The target is a heavy-metal-associated (HMA) domain-containing protein from the fabid plants, possibly just one domain of it. Its binding site spans a helix and the neighbouring edge and face of a beta sheet.

Target sequence: MKQKIVLGVQMNCQKCRRKALEVVAETDGVSFLGLEGENKEKVVVIGDGVDAAKLACRLRKKVGHTAIISVAPTDN

Starting minibinder, 69 residues: QNLIFEMEKKGFVTFAFEAEEGGNPYWMAFKAKSREKAEKIMEKVEEVYNKLSYEELEEYIVELLEEIQ

A model of the two together, with the target as the first chain:
């Protein structure tokens, strides 16, 4: 079953945003990713078997301040 | 540009569409089982993307991924 993970990531430039998407795309199990929120600071990740804590850690190291906003099953 | 190539190597189809007033585009990517299925999904998305909010489009793509693959 897939989970939806929403992360708040500090991304103040286009390169930071691209790097964040790259980090998510490298993560095993991800089938959808996107940016949402009024300032596009939220990263939406949908996938199976994705470790939200590890993903947030990688984003913090490579991109910027990252917090896990939510993790929930995507149930139809 | 180089990000798009790297994501396509991992099997993602990426696209963007303009937010209101030409601001930052909405960026989405999804991974389908095959290029053919990804193209079918994109055809459906292009028919409706300007009628749906980001969240509605996200939900639609997830439903298509479950239905088509």
């Amino acid at each position: 079953m897939k989970q939806k993970i929403v992360l708040g990531v500090q991304m103040n430039c286009q390169k930071c945003r691209r790097k964040a998407l790259e980090v998510v795309a490298e993560t095993d199990g991800v089938s959808f990713l996107g940016l949402e929120g009024e300032n596009k600071e939220k990263v939406v990740v949908i996938g199976d078997g994705v470790d939200a804590a590890k993903l947030a850690c990688r984003l913090r190291k490579k991109v910027g301040h990252t917090a896990i906003i939510s993790v929930a099953p995507t149930d139809n | 540009q180089n990000l798009i190539f790297e994501m396509e190597k991992k099997g993602f189809v990426t696209f963007a569409f303009e937010a209101e007033e030409g601001g930052n585009p909405y960026w989405m990517a999804f991974k389908a089982k095959s290029r053919e299925k990804a193209e079918k999904i994109m055809e459906k998305v292009e028919e409706v993307y300007n009628k749906l909010s980001y969240e509605e489009l996200e939900e639609y793509i997830v439903e298509l991924l479950e239905e088509i693959q």

All structures and binding outcomes here are computed, not measured. Each round makes one or more swaps in the parent sequence, the best binder so far. Target residues are marked as such; all others belong to the binder.

Problem 1. What do p.Met7Phe, p.Phe12Met and p.Ile61Tyr together do to affinity?

Solution. They lower predicted affinity, so the starting design stays. In it, Met7 touches target Leu33, Phe12 meets target Ala25 and Val30, and Ile61 rests on target Phe32. The variant cannot be placed reliably, leaving the cause unclear.

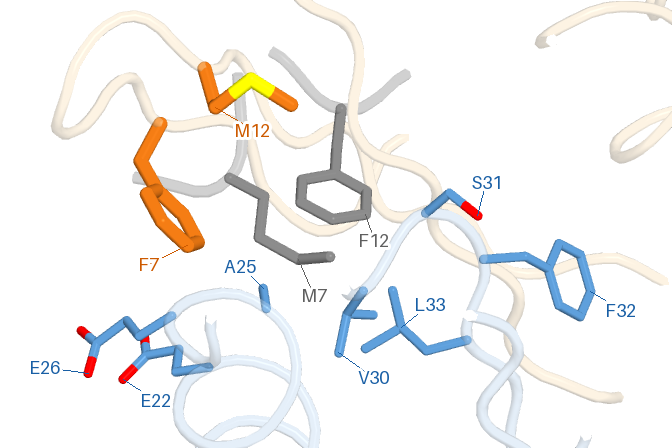
The swaps p.Met7Phe and p.Phe12Met near target Ala25, Val30 and Leu33, with old side chains gray, new ones orange and target residues blue. In every panel, a dashed line is a polar contact in that particular model; only those that persist from model to model count as bonds in the text.

Problem 2. Which binds more tightly, the p.Met7Tyr variant or the parent sequence?

Solution. The variant, by a wide predicted margin, and it becomes the parent sequence. On the binder's first strand, Met7 touches target Leu33; Tyr7 instead lies against the target helix at Glu22, Ala25 and Glu26, hydrogen bonding to the last. A ring tipped with a hydroxyl plausibly suits this partly acidic surface. Ile4 also gains a backbone hydrogen bond to target Arg18, and Ala16 meets target Leu21, though Tyr54 and Val62 lose some packing.

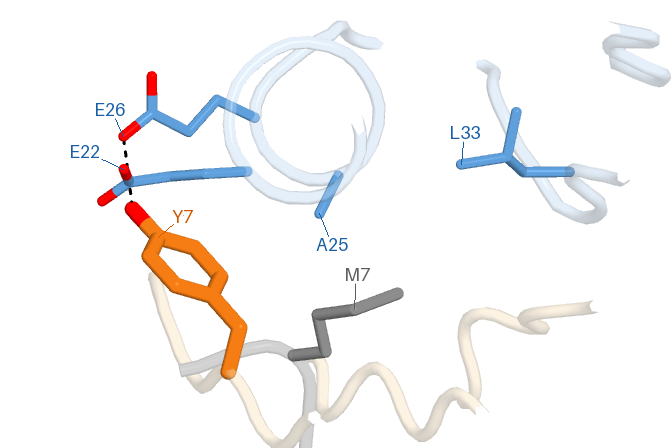
The p.Met7Tyr swap with target Glu22, Ala25, Glu26 and Leu33.

Problem 3. With p.Pro25Glu, p.Tyr26Asp and p.Ala29Tyr, is binding tightened or loosened?

Solution. Greatly loosened, by prediction. In the parent sequence, Pro25's backbone bonds to target Lys40, Tyr26 grazes the target, and Ala29 pairs backbone to backbone with target Leu33. Tyrosine may crowd that strand pairing, but there is no dependable pose to check.

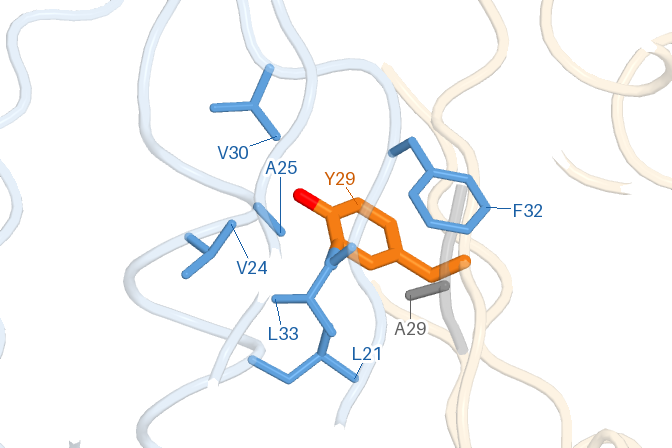
The p.Ala29Tyr swap with target Leu21, Ala25 and Leu33.

Problem 4. Do p.Tyr7Asp, p.Ala16Leu and p.Tyr26His bring a gain of affinity?

Solution. No, modelled affinity falls. Asp7 loses the tyrosine's hold on the target helix, probably being too short and unsuitably charged for those glutamates. Leu16 still touches target Leu21 and His26 remains peripheral, while Ile4 and Phe5 lose their helix contacts.

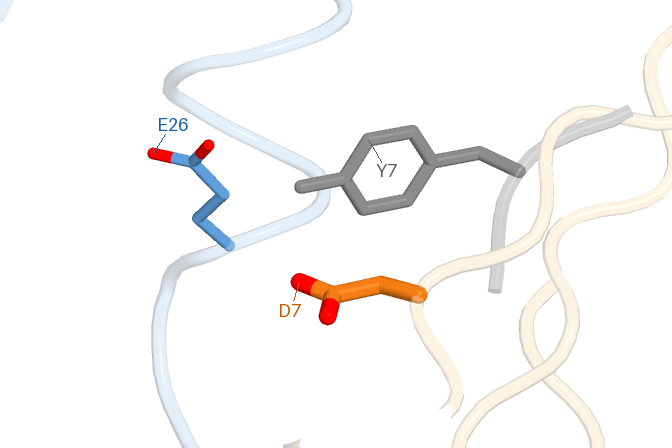
The p.Tyr7Asp swap near target Glu26, with the old binder laid onto the new pose.

Problem 5. How does affinity respond to p.Tyr7Met, p.Glu20Lys and p.Glu58Gln?

Solution. It is predicted to drop sharply. Met7 only brushes the target and loses the hydrogen bond to target Glu26. On the binder's second helix, Gln58 still lies against target Phe32 and Ile46 but, being neutral, gives up the salt bridge to target Lys4. Either loss could matter; position 20 has no lasting contact before or after.

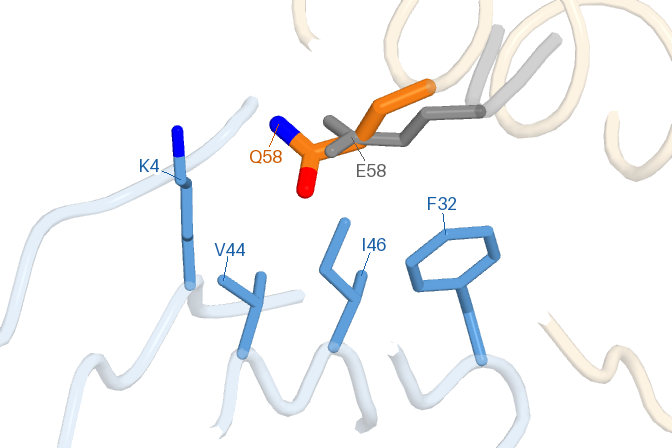
The p.Glu58Gln swap with target Lys4, Phe32 and Ile46.

Problem 6. Compare the parent sequence with a variant carrying p.Tyr7Pro, p.Tyr49Ile and p.Gln69Asn: which binds more tightly?

Solution. The parent sequence, by far, in the model. Pro7 lets go of the target helix, and Trp27 loses target Gln14 and Arg17. Lacking a backbone NH, proline may also disturb the first strand. Positions 49 and 69 stay off the interface.

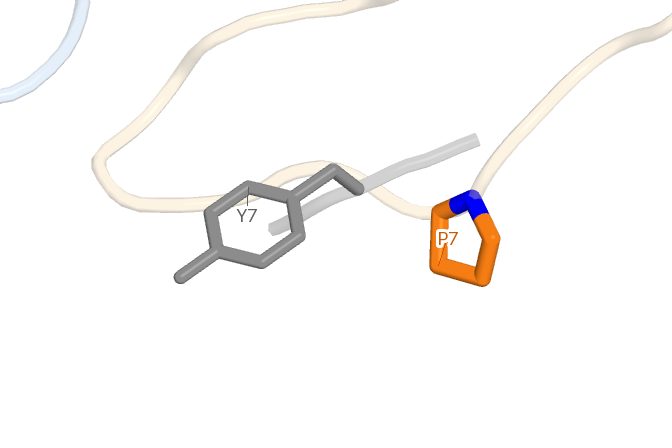
The p.Tyr7Pro swap, with the old binder laid onto the new pose and no target residue near enough to draw.

Problem 7. Does p.Glu58Arg tighten or loosen binding?

Solution. It loosens predicted binding considerably. Arg58 keeps the packing against target Phe32 and Ile46 and finds a salt bridge with target Glu36, but puts a positive charge beside target Lys4, the glutamate's former partner. Ile4 and Phe5 also lose their helix contacts. The new bridge apparently cannot replace the old one.

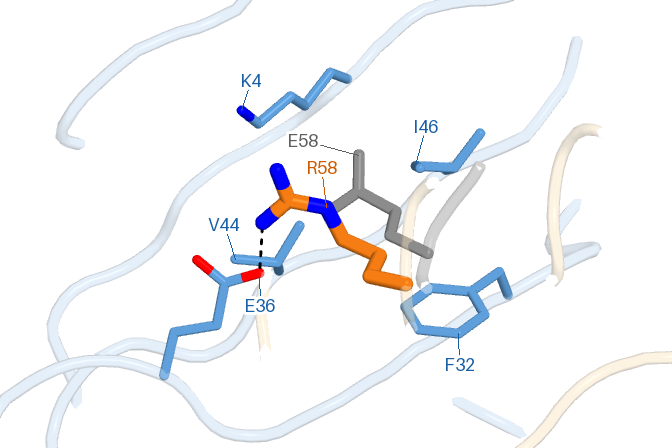
The p.Glu58Arg swap with target Lys4, Phe32, Glu36 and Ile46.

Problem 8. Is p.Phe5Ser a gain-of-affinity swap?

Solution. No, computed affinity is about unchanged, and the swap is not kept. Phe5 covers target Leu21 and Glu22, whereas Ser5 scarcely reaches that leucine. Either the ring contributes little, or gains elsewhere, including a salt bridge from Lys9 to target Glu26, compensate.

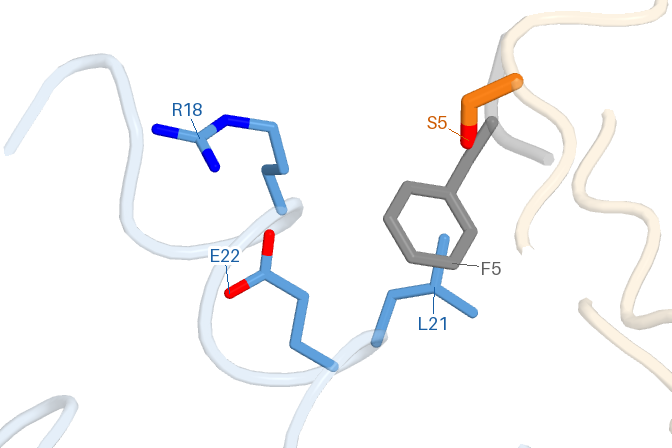
The p.Phe5Ser swap with target Arg18, Leu21 and Glu22.

Problem 9. What do p.Ile4Val, p.Ala29Ser and p.Lys31Gln do to affinity?

Solution. They reduce it in the prediction. All three positions keep their own backbone hydrogen bonds, but Gln31 loses the lysine's bond to the backbone of target Thr27 and its packing against target Ser31. Polar Ser29 may also suit target Leu33 less well than alanine does.

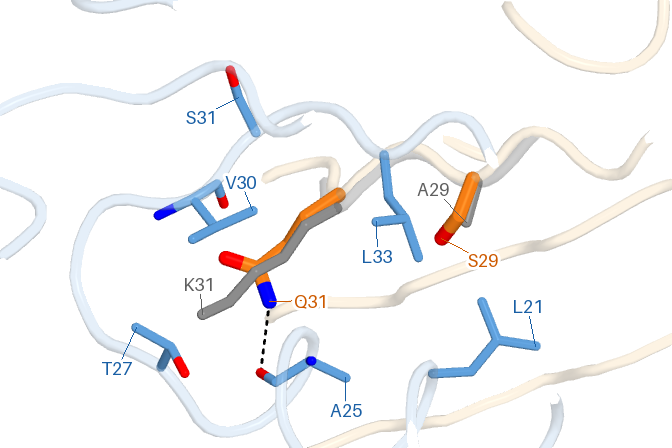
The swaps p.Lys31Gln and p.Ala29Ser with target Thr27, Ser31 and Leu33.

Problem 10. Which holds the target more tightly, the parent sequence or its p.Ala16Tyr variant?

Solution. The parent sequence is predicted to. On the second strand, Tyr16 touches target Leu21 just as alanine does, while Ile4 loses its bond to target Arg18 and Tyr7 leaves target Ala25. The extra bulk seems to nudge the neighbouring strand without finding new partners.

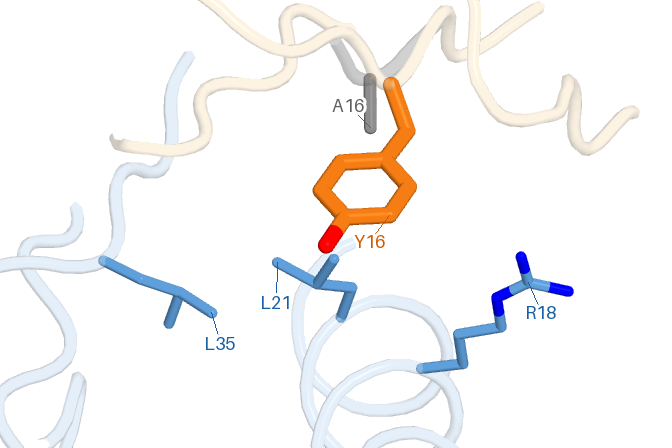
The p.Ala16Tyr swap with target Arg18, Leu21 and Leu35.

Problem 11. With p.Ala29Ile, p.Lys31Met and p.Ile61Phe, is binding tighter or looser?

Solution. Much looser, according to the model, and no trustworthy pose emerges. Methionine lacks the amino group with which Lys31 can bond to the backbone of target Ala25 and Thr27. Larger residues at 29 and 61 might also crowd target Leu33 and Phe32, respectively.

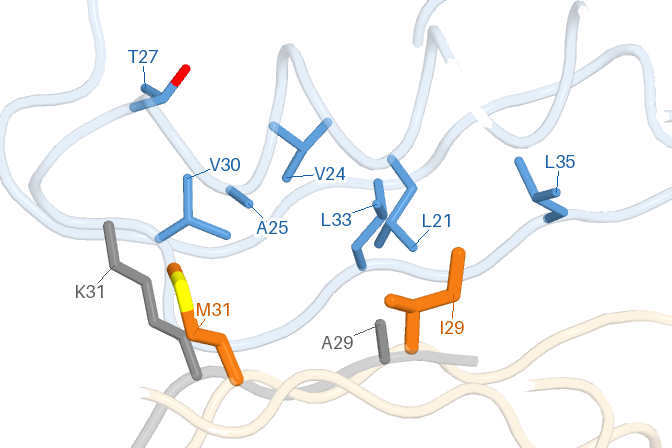
The swaps p.Lys31Met and p.Ala29Ile with target Ala25, Thr27 and Leu33.

Problem 12. Is affinity gained with p.Phe5Tyr, p.Thr14Val and p.Trp27Ile?

Solution. No, expected affinity declines. Trp27 spans target Gln14, Arg17, Arg18, Leu21 and Leu35; Ile27 retains only the packing and backbone pairing with target Leu35, suggesting that the broad ring supplies the reach to the helix. Val14 loses target Ala25, and Tyr5 makes no stable contact here.

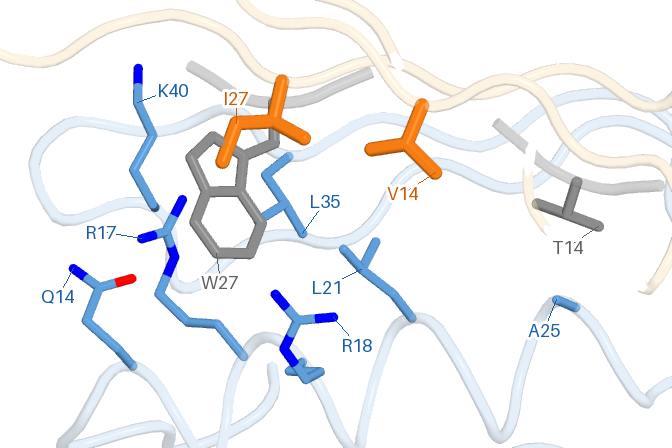
The swaps p.Trp27Ile and p.Thr14Val with target Arg17, Arg18, Leu21, Ala25 and Leu35.

Problem 13. What happens to affinity with p.Pro25Ser, p.Glu58Arg and p.Glu66Asp?

Solution. Predicted affinity goes down. Position 25 still hydrogen bonds to target Lys40, and Asp66 preserves the salt bridge to target Lys2. Arg58, again close to target Lys4, is the likely cause, given its effect alone in round 7.

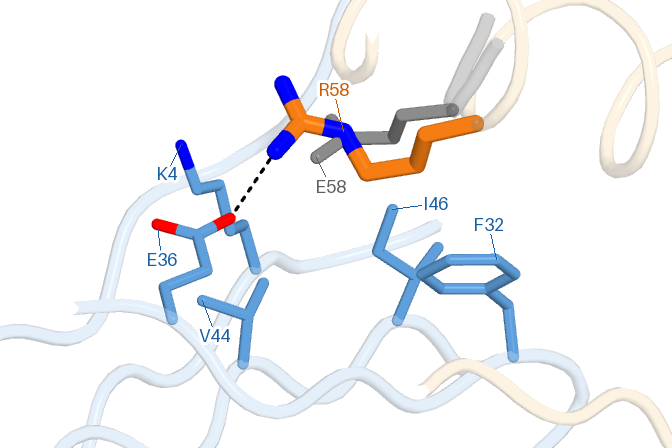
The p.Glu58Arg swap beside target Lys4 and Glu36.

Problem 14. Which binds more tightly, a variant with p.Phe5Tyr, p.Tyr7Ser and p.Ala29Lys, or the parent sequence?

Solution. The prediction strongly favors the parent sequence. The variant's placement is uncertain, but serine is probably too short to reproduce Tyr7's helix contacts, and lysine would bring a long, charged chain to where Ala29 sits against target Leu33.

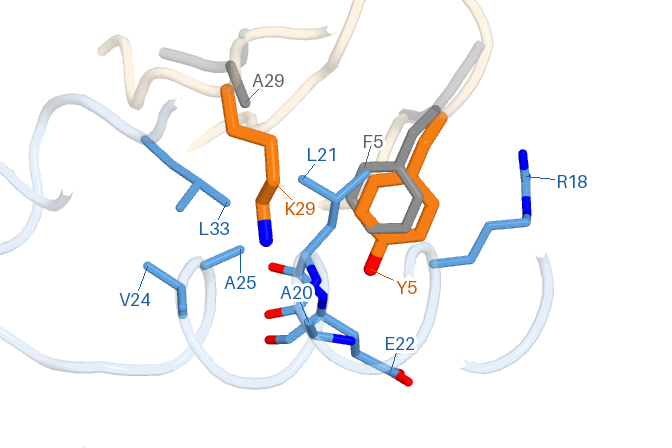
The swaps p.Ala29Lys and p.Phe5Tyr near target Leu21, Glu22 and Leu33, with the variant laid onto the earlier design's pose.

Problem 15. Do p.Lys9Asn, p.Phe30Gln and p.Glu58Tyr tighten or loosen binding?

Solution. They loosen modelled binding markedly, leaving no reliable pose. Lys9 and Phe30 only skim the target in the parent sequence. Removing the charge that pairs with target Lys4 is a plausible cause, although losing Phe30 could also unsettle the binder's fold.

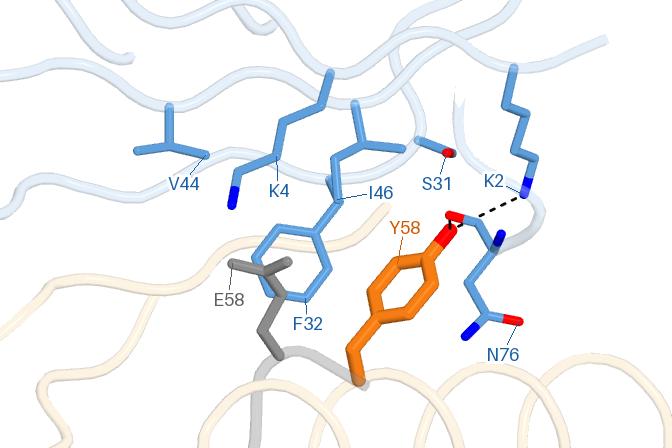
The p.Glu58Tyr swap with target Lys4, Phe32 and Ile46.

Problem 16. Do p.Phe5Tyr, p.Glu59Ser and p.Glu66Asp make a gain-of-affinity combination?

Solution. Yes, predicted affinity improves, and all three join Tyr7 in the parent sequence. Tyr5 keeps target Leu21 and Glu22 and adds target Arg18. Asp66 maintains the bridge to target Lys2, and position 59 stays out of contact. Elsewhere, Tyr26 settles against target Glu36 and Val62 against target Ile46. Tyrosine's polar tip may suit the charged helix, but no swap is tested alone, so none can take the credit.

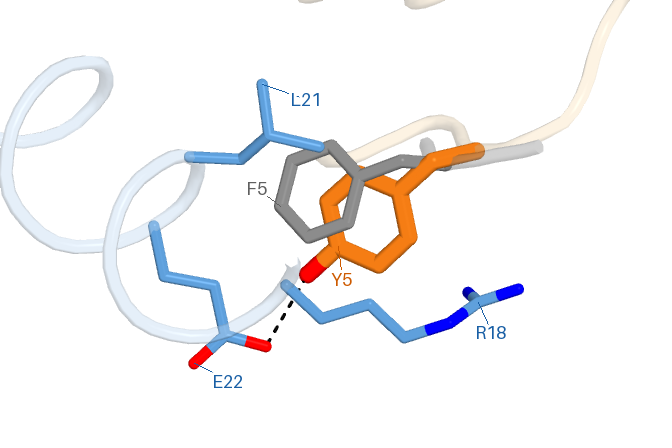
The p.Phe5Tyr swap with target Arg18, Leu21 and Glu22.

Problem 17. What does p.Gln69Asn do to affinity?

Solution. Nothing meaningful; computed affinity holds steady, and the parent sequence stays. Neither amide at the binder's C terminus engages the target, and new packing between Lys9 and target Glu26 brings no evident benefit.

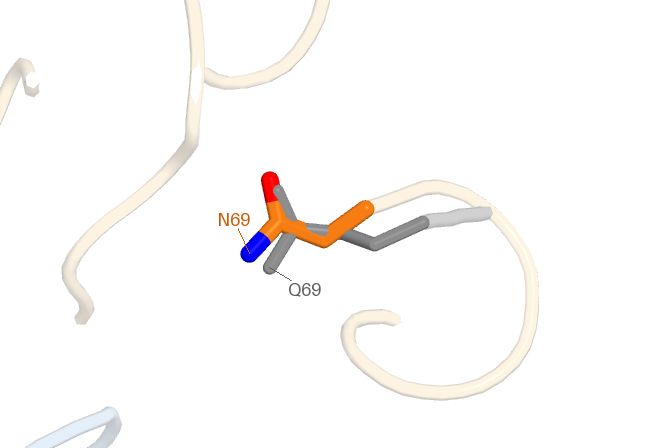
The p.Gln69Asn swap, with no target residue near enough to draw.

Problem 18. Set p.Met28Arg, p.Ala29Ile and p.Glu58Ala together against the parent sequence: which design binds more tightly?

Solution. The parent sequence, by a large predicted margin. Arg28 loses target Phe32, Ala58 loses both salt bridge and packing, and Ile29 pairs with target Ser31 instead of target Leu33. The binder shifts, apparently sliding along the sheet edge, and new hydrogen bonds to target Lys40 do not seem to compensate.

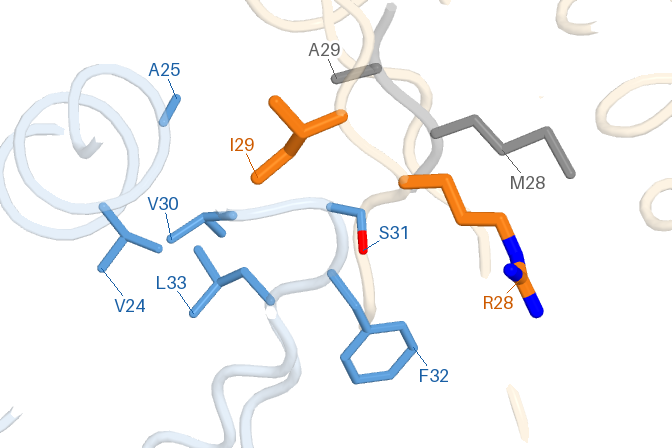
The swaps p.Ala29Ile and p.Met28Arg near target Ser31, Phe32 and Leu33, with the old binder laid onto the new pose.

The best design overall comes from round 16. It carries p.Phe5Tyr, p.Met7Tyr, p.Glu59Ser and p.Glu66Asp, has a confidently modelled interface, and is predicted to bind far better than the start.

Final sequence: QNLIYEYEKKGFVTFAFEAEEGGNPYWMAFKAKSREKAEKIMEKVEEVYNKLSYEELESYIVELLDEIQ

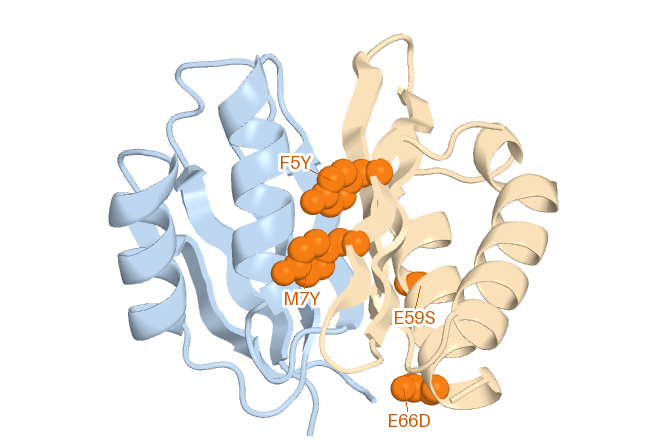
The whole final complex, target pale blue and binder pale orange, with side chains that differ from the start as orange spheres.

Against this target, the predictions favor a binder that extends the sheet, pairing the backbones of Trp27, Ala29 and Lys31 with target Leu35, Leu33 and Ser31. Rounds with several swaps suggest a broad aromatic at 27, a small nonpolar residue at 29 and a long hydrogen-bond donor at 31.

Along the target helix, the clearest preference is tyrosine at 7, which combines packing with a hydrogen bond to target Glu26. Alanine fares better than tyrosine at 16, while position 5 is more tolerant. Over the target sheet, the predictions favor acidic Glu58 facing target Lys4. Nearby, hydrophobic Met28, Ile61 and Val62 cover target Phe32, and either acid at 66 reaches target Lys2.

The changes to avoid, by these predictions, are replacing Tyr7, reversing the charge at 58 and crowding position 16, and probably also neutralizing 58, enlarging 29 or shrinking 27.